The target is a DNA-binding helix-turn-helix protein from Providencia.

Target sequence: MNNNHTISEIIGHKIKFIRERKKLPLQEVADAVGIDEMQQIRYEKGQSRIPIDKLKQYADYFGINMVTFFIFTEVEKKKIREHVKKTEKFIS

Starting nanobody (VHH), numbered sequentially along the chain: EVQLQASGGGLVQAGGSLRLSCAASRSISGPAISGWYRQAPGKQRELVASIAPDGRLYYPDSVKGRFAISRDNAENTVYLQMNSLKPEDTAVYYCNTFNYELGDFWGQGTQVTVSS

Modelled complex:
Amino acid sequence: MNNNHTISEIIGHKIKFIRERKKLPLQEVADAVGIDEMQQIRYEKGQSRIPIDKLKQYADYFGINMVTFFIFTEVEKKKIREHVKKTEKFIS
Amino acid sequence: EVQLQASGGGLVQAGGSLRLSCAASRSISGPAISGWYRQAPGKQRELVASIAPDGRLYYPDSVKGRFAISRDNAENTVYLQMNSLKPEDTAVYYCNTFNYELGDFWGQGTQVTVSS
């Protein structure tokens, strides 16, 4: 069983995680970085690569260092795995 | 350890105003997105205002035009001005500051009660 995610998936899942914890609408975050809602969905799902300039815009909006998108604590990894597992059970 | 203290709640008649304050016990490292949330009995906590590090503001439609969030970085304080208050604004109000590396910082809630 392969637990590896692409870099795009990891970053997209972290953006989604932050947005949902802040209870911000998809459209509000998309507007903040200058994209439409469908592109925000694709980024959050890791279905499109996020350009570096756009990633900086997310970091500036959330008030975090851009490097944070590439670093996960073990607690964060566990929470993300549990969230993904729950979603997969619901869909399948 | 950082603590957030929310204050300024109370009892007010409909149409009145209140100003909530959220003071941090010390400076939080780095810029962060801050917000005010409210929770009425039996309901989920909802966002009522946010302010991003660059000053971008967000309000849901239920409070837009009536509530205003602001920040004083020198005082480590975030404010919520609430005008034209309605009975449905009755809730416990919480402030939050998010720093992803250190987690969420939540204040103790302050009760706002709006009488008809």

All structures are computed, and every effect on binding is a prediction from a model's assessment of the interface, not a measurement.

## Round 1: D54N

Engineered into the starting nanobody, the D54N mutation is predicted to tighten binding. Neither residue at this CDR2 position makes steady contact with the target, so the contacts do not explain the gain. The variant becomes the reference, the best design so far, on which the next mutation is made.

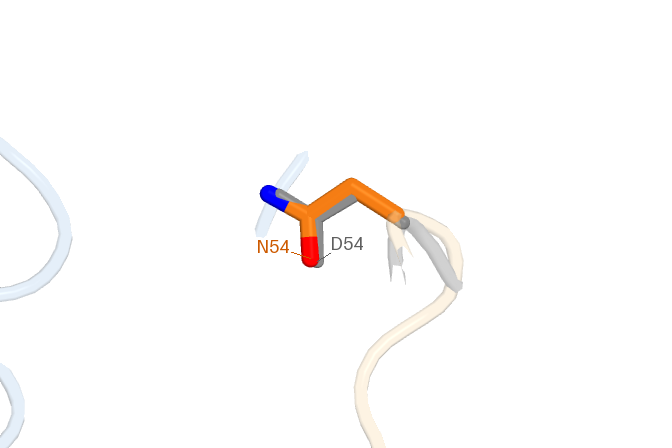
D54N, with the old side chain gray and the new one orange; target residues, blue in the close-ups, are too distant to appear here. In every panel, a dashed line is a polar contact in that particular model; the description keeps to bonds found in a majority of the models.

## Round 2: R56E

With R56E, the binder is predicted to grip the target far worse. In CDR2, R56 forms a salt bridge with target E28 and lies against target D31, A32 and Y61. The variant has no reliable docked structure, plausibly because glutamate removes the bridge and brings negative charge to an acidic patch. R56 stays.

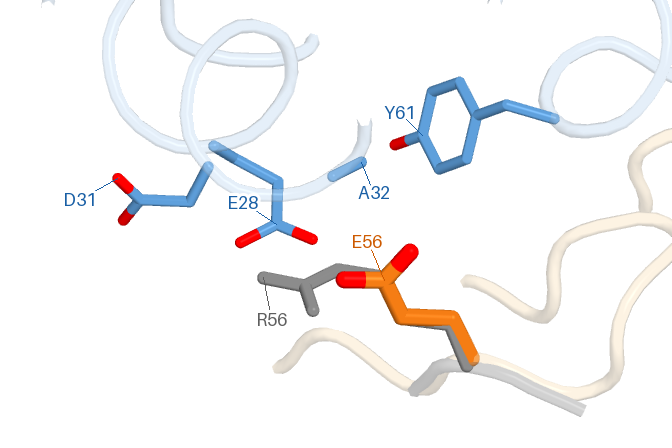
R56E laid onto the reference pose, with target E28, D31, A32 and Y61.

## Round 3: Y100F

In predicted binding, Y100F is a step backward from the reference. Y100 in CDR3 rests on target I64 and T68, and phenylalanine, lacking the hydroxyl, also reaches target K14, F17 and I18. However, binder D104 loses its salt bridge with target K22, which may outweigh the wider packing. Tyrosine is retained.

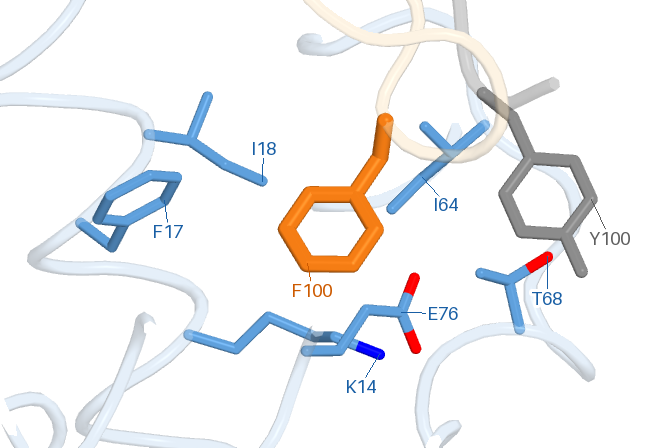
Y100F, with the old binder laid onto the new pose, beside target K14, F17, I18, I64, T68 and E76.

## Round 4: F98H

Compared with the reference, the binder carrying F98H shows essentially no change in predicted affinity. F98 in CDR3 sits against target K22 and I64, whereas the smaller, more polar histidine only grazes these and target F62 and G63. New contacts elsewhere may compensate: binder P53 meets target Y61, and binder Y100 gains a backbone hydrogen bond with target G63 and packing against N65. The mutation is not carried forward.

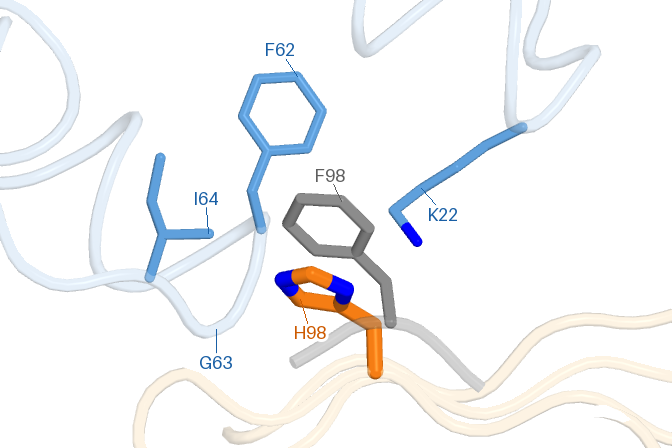
F98H with target K22, F62, G63 and I64.

## Round 5: R56Q

The predicted affinity of the R56Q variant comes out far behind the reference. Glutamine can donate hydrogen bonds but cannot replace the salt bridge to target E28, and the model finds no convincing pose. Since a neutral residue also fares badly, charge repulsion alone is unlikely to explain round 2. Arginine is kept.

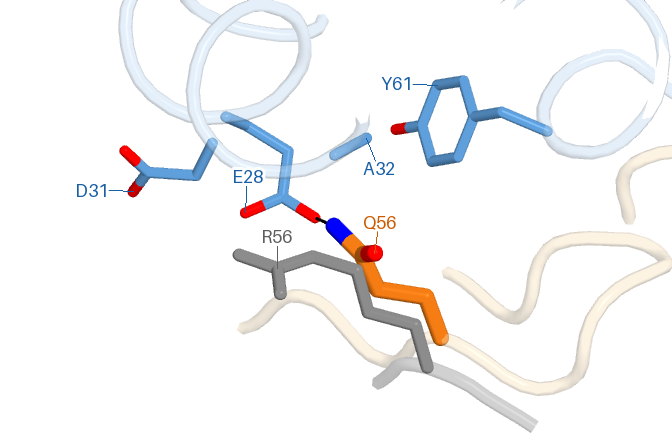
R56Q with target E28, D31, A32 and Y61.

## Round 6: P53G

Introduced into the reference, P53G strengthens predicted binding. The CDR2 proline leans on target G63, while glycine makes a backbone-to-backbone hydrogen bond with target Y61. Binder N54 now also settles against target D60 and bonds with its backbone. Removing the proline ring frees a backbone NH and adds flexibility, which probably lets the loop fit this helix end. The variant becomes the reference.

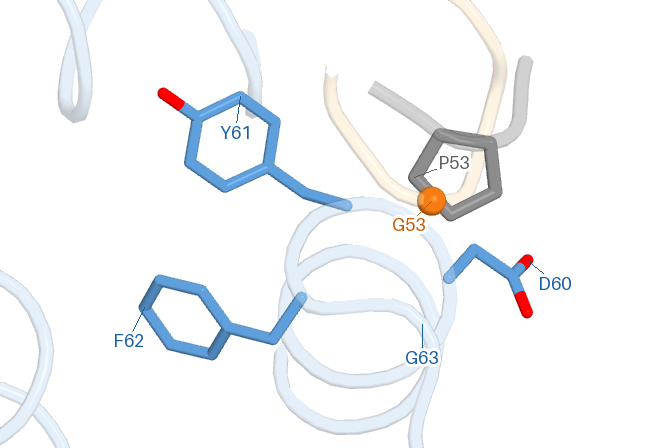
P53G with target D60, Y61, F62 and G63.

## Round 7: G53R

With G53R, the binder holds the target less well in the prediction. Arginine only brushes target D60, Y61 and G63, the backbone bond to Y61 disappears, and binder N54 loses its hold on D60. Binder A32 and I33 gain contacts with target G63 and Y61, respectively, but these apparently do not make up the loss. Glycine stays.

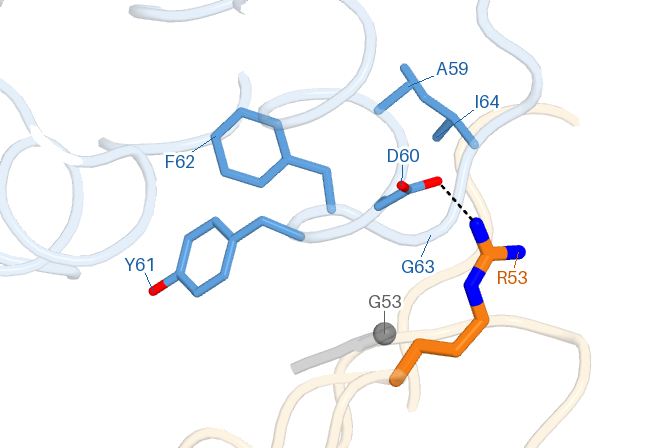
G53R with target A59, D60, Y61, F62, G63 and I64.

## Round 8: I33R

For computed binding, I33R is a setback relative to the reference. I33 in CDR1 makes a hydrophobic contact with target F62. Arginine keeps that contact, reaches target K22 and hydrogen-bonds to target Y61, including its backbone. Yet binder G53 loses its own bond to Y61, and binder F98 and Y100 leave target I18, although F98 picks up I64. The longer side chain seems to displace more useful interactions, and it is not adopted.

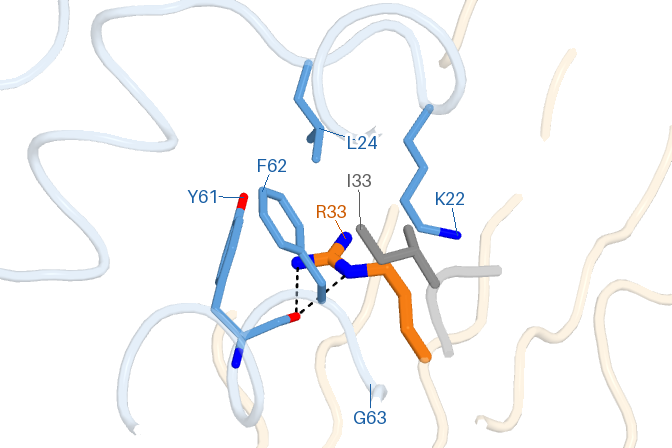
I33R with target K22, L24, Y61, F62 and G63.

## Round 9: S50E

Relative to the reference, the binder carrying S50E shows a large loss of predicted affinity. S50 in CDR2 lies at the very edge of contact with target L24, and the variant cannot be placed with confidence. A larger, charged side chain is probably hard to accommodate beside this hydrophobic residue. Serine is retained.

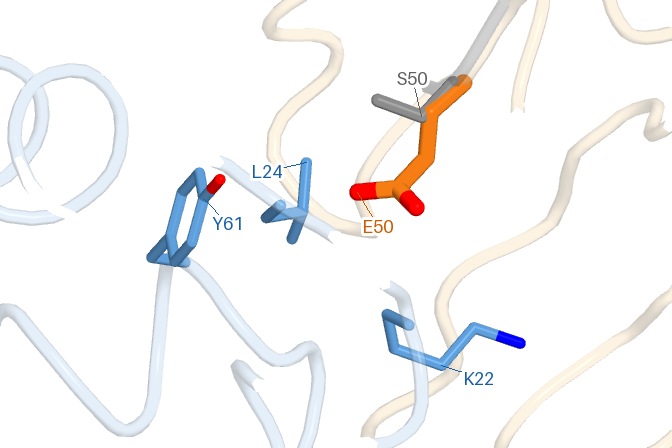
S50E laid onto the reference pose, with target K22, L24 and Y61.

## Round 10: R56Y

Set against the reference, the computed affinity of R56Y falls far behind. An aromatic ring could in principle cover target A32 and Y61, but it offers no charge to pair with target E28. No dependable pose emerges, and the reference is unchanged.

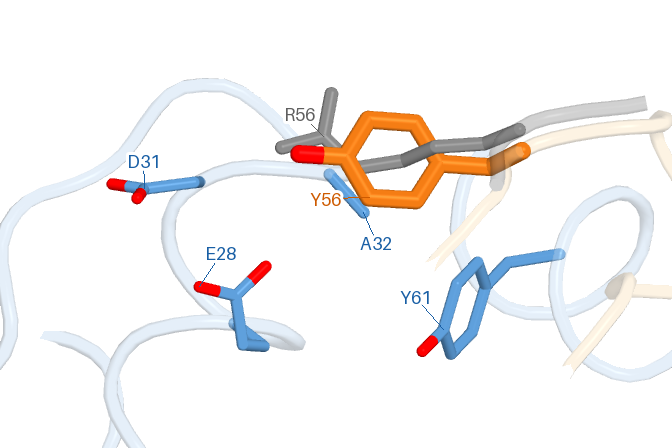
R56Y with target E28, D31, A32 and Y61.

## Round 11: E101D

Built into the reference, E101D is expected to preserve binding. E101 in CDR3 touches and hydrogen-bonds to target T68, which the shorter aspartate scarcely reaches. The bond therefore appears to contribute little. With no gain from the change, glutamate stays.

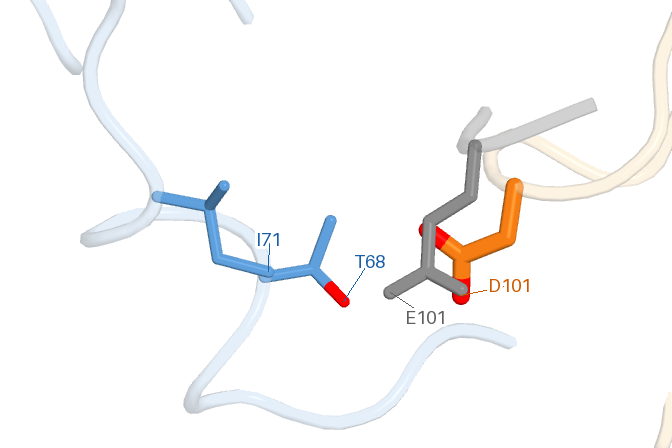
E101D with target T68 and I71.

## Round 12: R56N

With R56N, the modelled grip on the target is much weaker. Asparagine has neither the charge that pairs with target E28 nor the length that spans target D31, A32 and Y61. The binding arrangement again becomes uncertain, and arginine is kept.

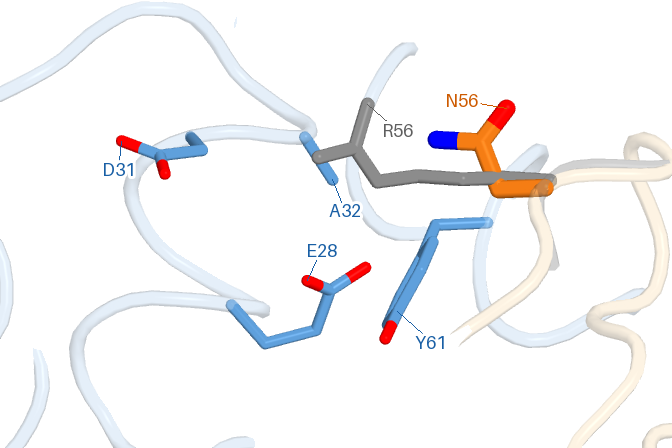
R56N with target E28, D31, A32 and Y61.

## Round 13: R56L

In terms of predicted binding, R56L is a long step backward. Leucine mimics the greasy stem of arginine without the charged tip that meets target E28, and it yields no trustworthy complex. Hydrophobic contact alone seems insufficient here, so R56 remains.

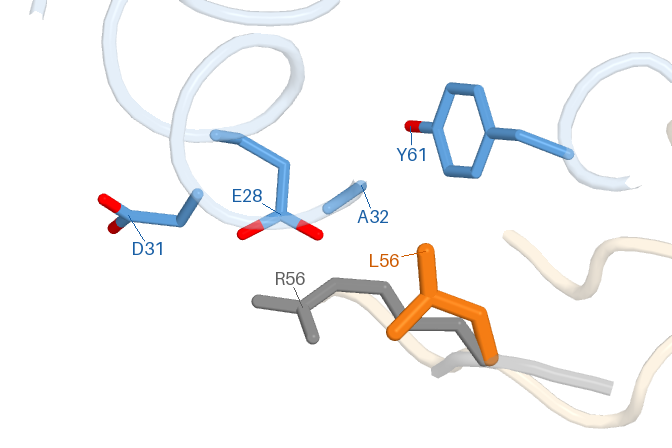
R56L laid onto the reference pose, with target E28, D31, A32 and Y61.

## Round 14: N54W

In comparison to the reference, the N54W binder shows a loss of computed affinity. N54 rests against target D60 and Y61 and shares a backbone hydrogen bond with D60. Tryptophan extends the packing to target A32 but loses that bond, suggesting that its bulk shifts the loop. The mutation is dropped.

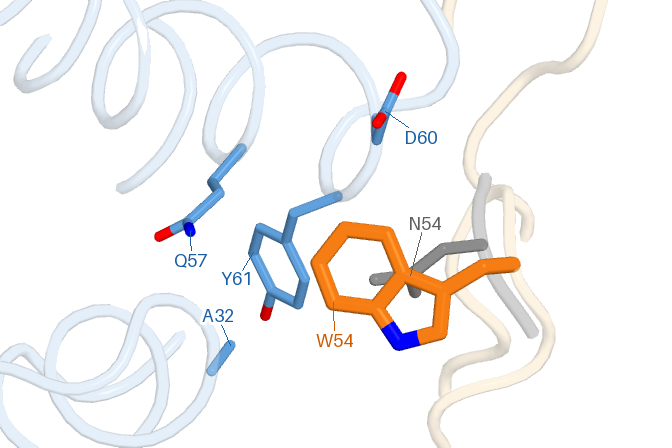
N54W with target A32, Q57, D60 and Y61.

## Round 15: N96H

The predicted affinity of the N96H variant trails that of the reference. Like N96, histidine at this CDR3 position hydrogen-bonds to target K22. It also presses against that lysine, and the backbone of binder I33 gains a bond to it. However, binder F98 loses its packing on K22 and binder D104 its salt bridge, so the ring may disturb the lysine's fit. Asparagine stays.

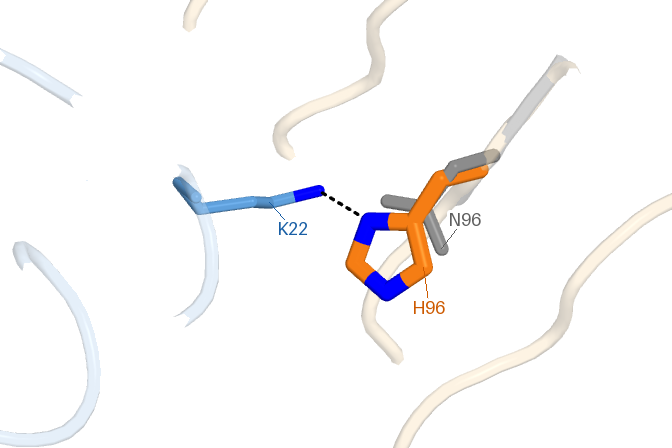
N96H with target K22.

## Round 16: G53K

Placed in the reference, G53K loosens predicted binding. Lysine contacts target G63, but the backbone bond to target Y61 is lost, along with the bond and packing between binder N54 and target D60. Proline and arginine also lack these interactions, suggesting that the close approach depends on glycine, which is retained.

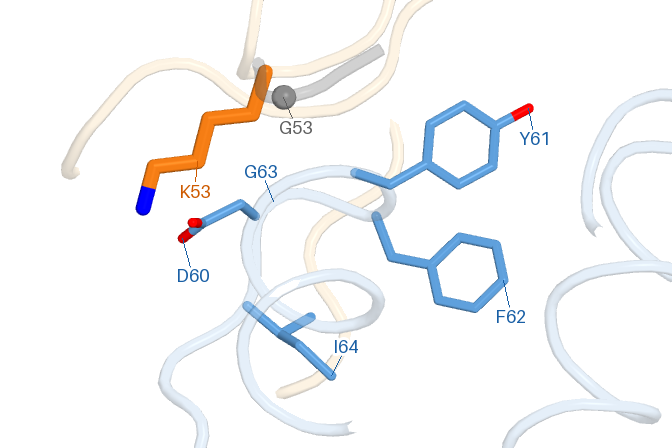
G53K with target D60, Y61, F62, G63 and I64.

## Round 17: N54S

With N54S, the binder is expected to grip the target less firmly. Serine preserves the backbone bond with target D60 but gives up the packing against D60 and Y61. The bond alone is apparently not enough, and asparagine is kept.

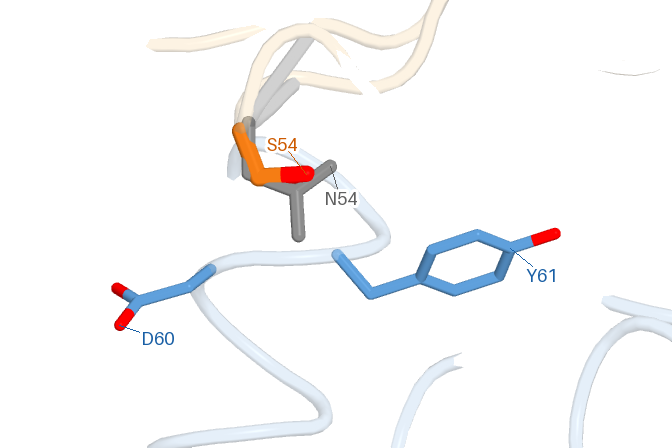
N54S with target D60 and Y61.

## Round 18: A52M

In predicted binding, A52M is an improvement over the reference. A52 in CDR2 touches only target Y61, while methionine also reaches target L24. Its flexible, nonpolar side chain probably fills the space between them, outweighing the loss of packing between binder D104 and target R21. This variant becomes the reference.

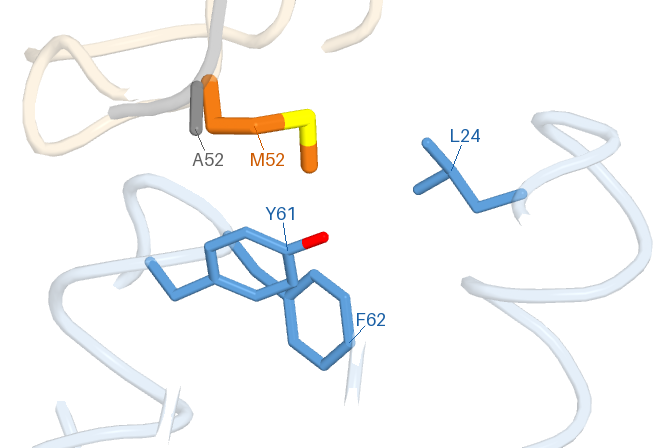
A52M with target L24, Y61 and F62.

## Round 19: N54R

Compared with the reference, the binder carrying N54R shows a large drop in predicted affinity. Arginine lies against target D60 and forms a salt bridge with it, but loses the backbone bond to D60 and the contact with target Y61. It also brings positive charge close to target K56. These costs likely exceed the value of the bridge, and N54 stays.

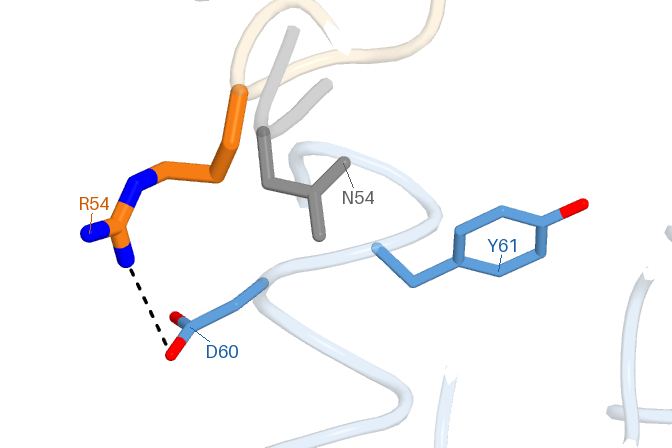
N54R with target D60 and Y61.

## Final design and target preferences

The best design is the round 18 variant, A52M+P53G+D54N. Its interface is modelled with confidence, and it is predicted to bind far better than the starting nanobody.

Final sequence: EVQLQASGGGLVQAGGSLRLSCAASRSISGPAISGWYRQAPGKQRELVASIMGNGRLYYPDSVKGRFAISRDNAENTVYLQMNSLKPEDTAVYYCNTFNYELGDFWGQGTQVTVSS

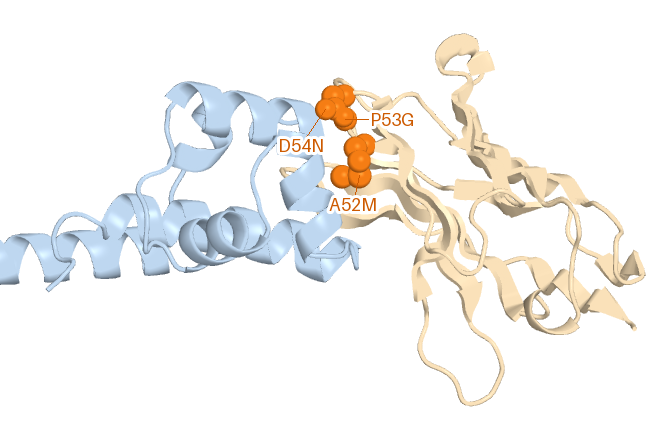
The final complex, with the target pale blue, the binder pale orange and the side chains that differ from the start as orange spheres.

The predictions favor a CDR2 that combines charge pairing with a close backbone fit. Binder position 56 calls for arginine opposite target E28, as the acidic, neutral polar, aromatic and aliphatic replacements tried all fare far worse. Glycine at 53 and asparagine at 54 pair with the backbone of target Y61 and D60, with asparagine also large enough to rest against both. Methionine at 52 supplies hydrophobic contact with target L24 and Y61.

Elsewhere, the predictions favor keeping binder I33 on target F62, Y100 on target I18, I64 and T68, and the compact N96 and acidic D104 around target K22. Binder Y37, L47 and Y58 cover the target stretch from K22 to E28, although their importance is untested. Positions 98 and 101 tolerate histidine and aspartate, respectively.

The changes to avoid are glutamate at binder position 50, proline or long basic residues at 53, a charged, bulky or very small residue at 54, and arginine at 33. Added contacts tend not to help when they come at the expense of the CDR2 backbone bonds or the salt bridge to target K22.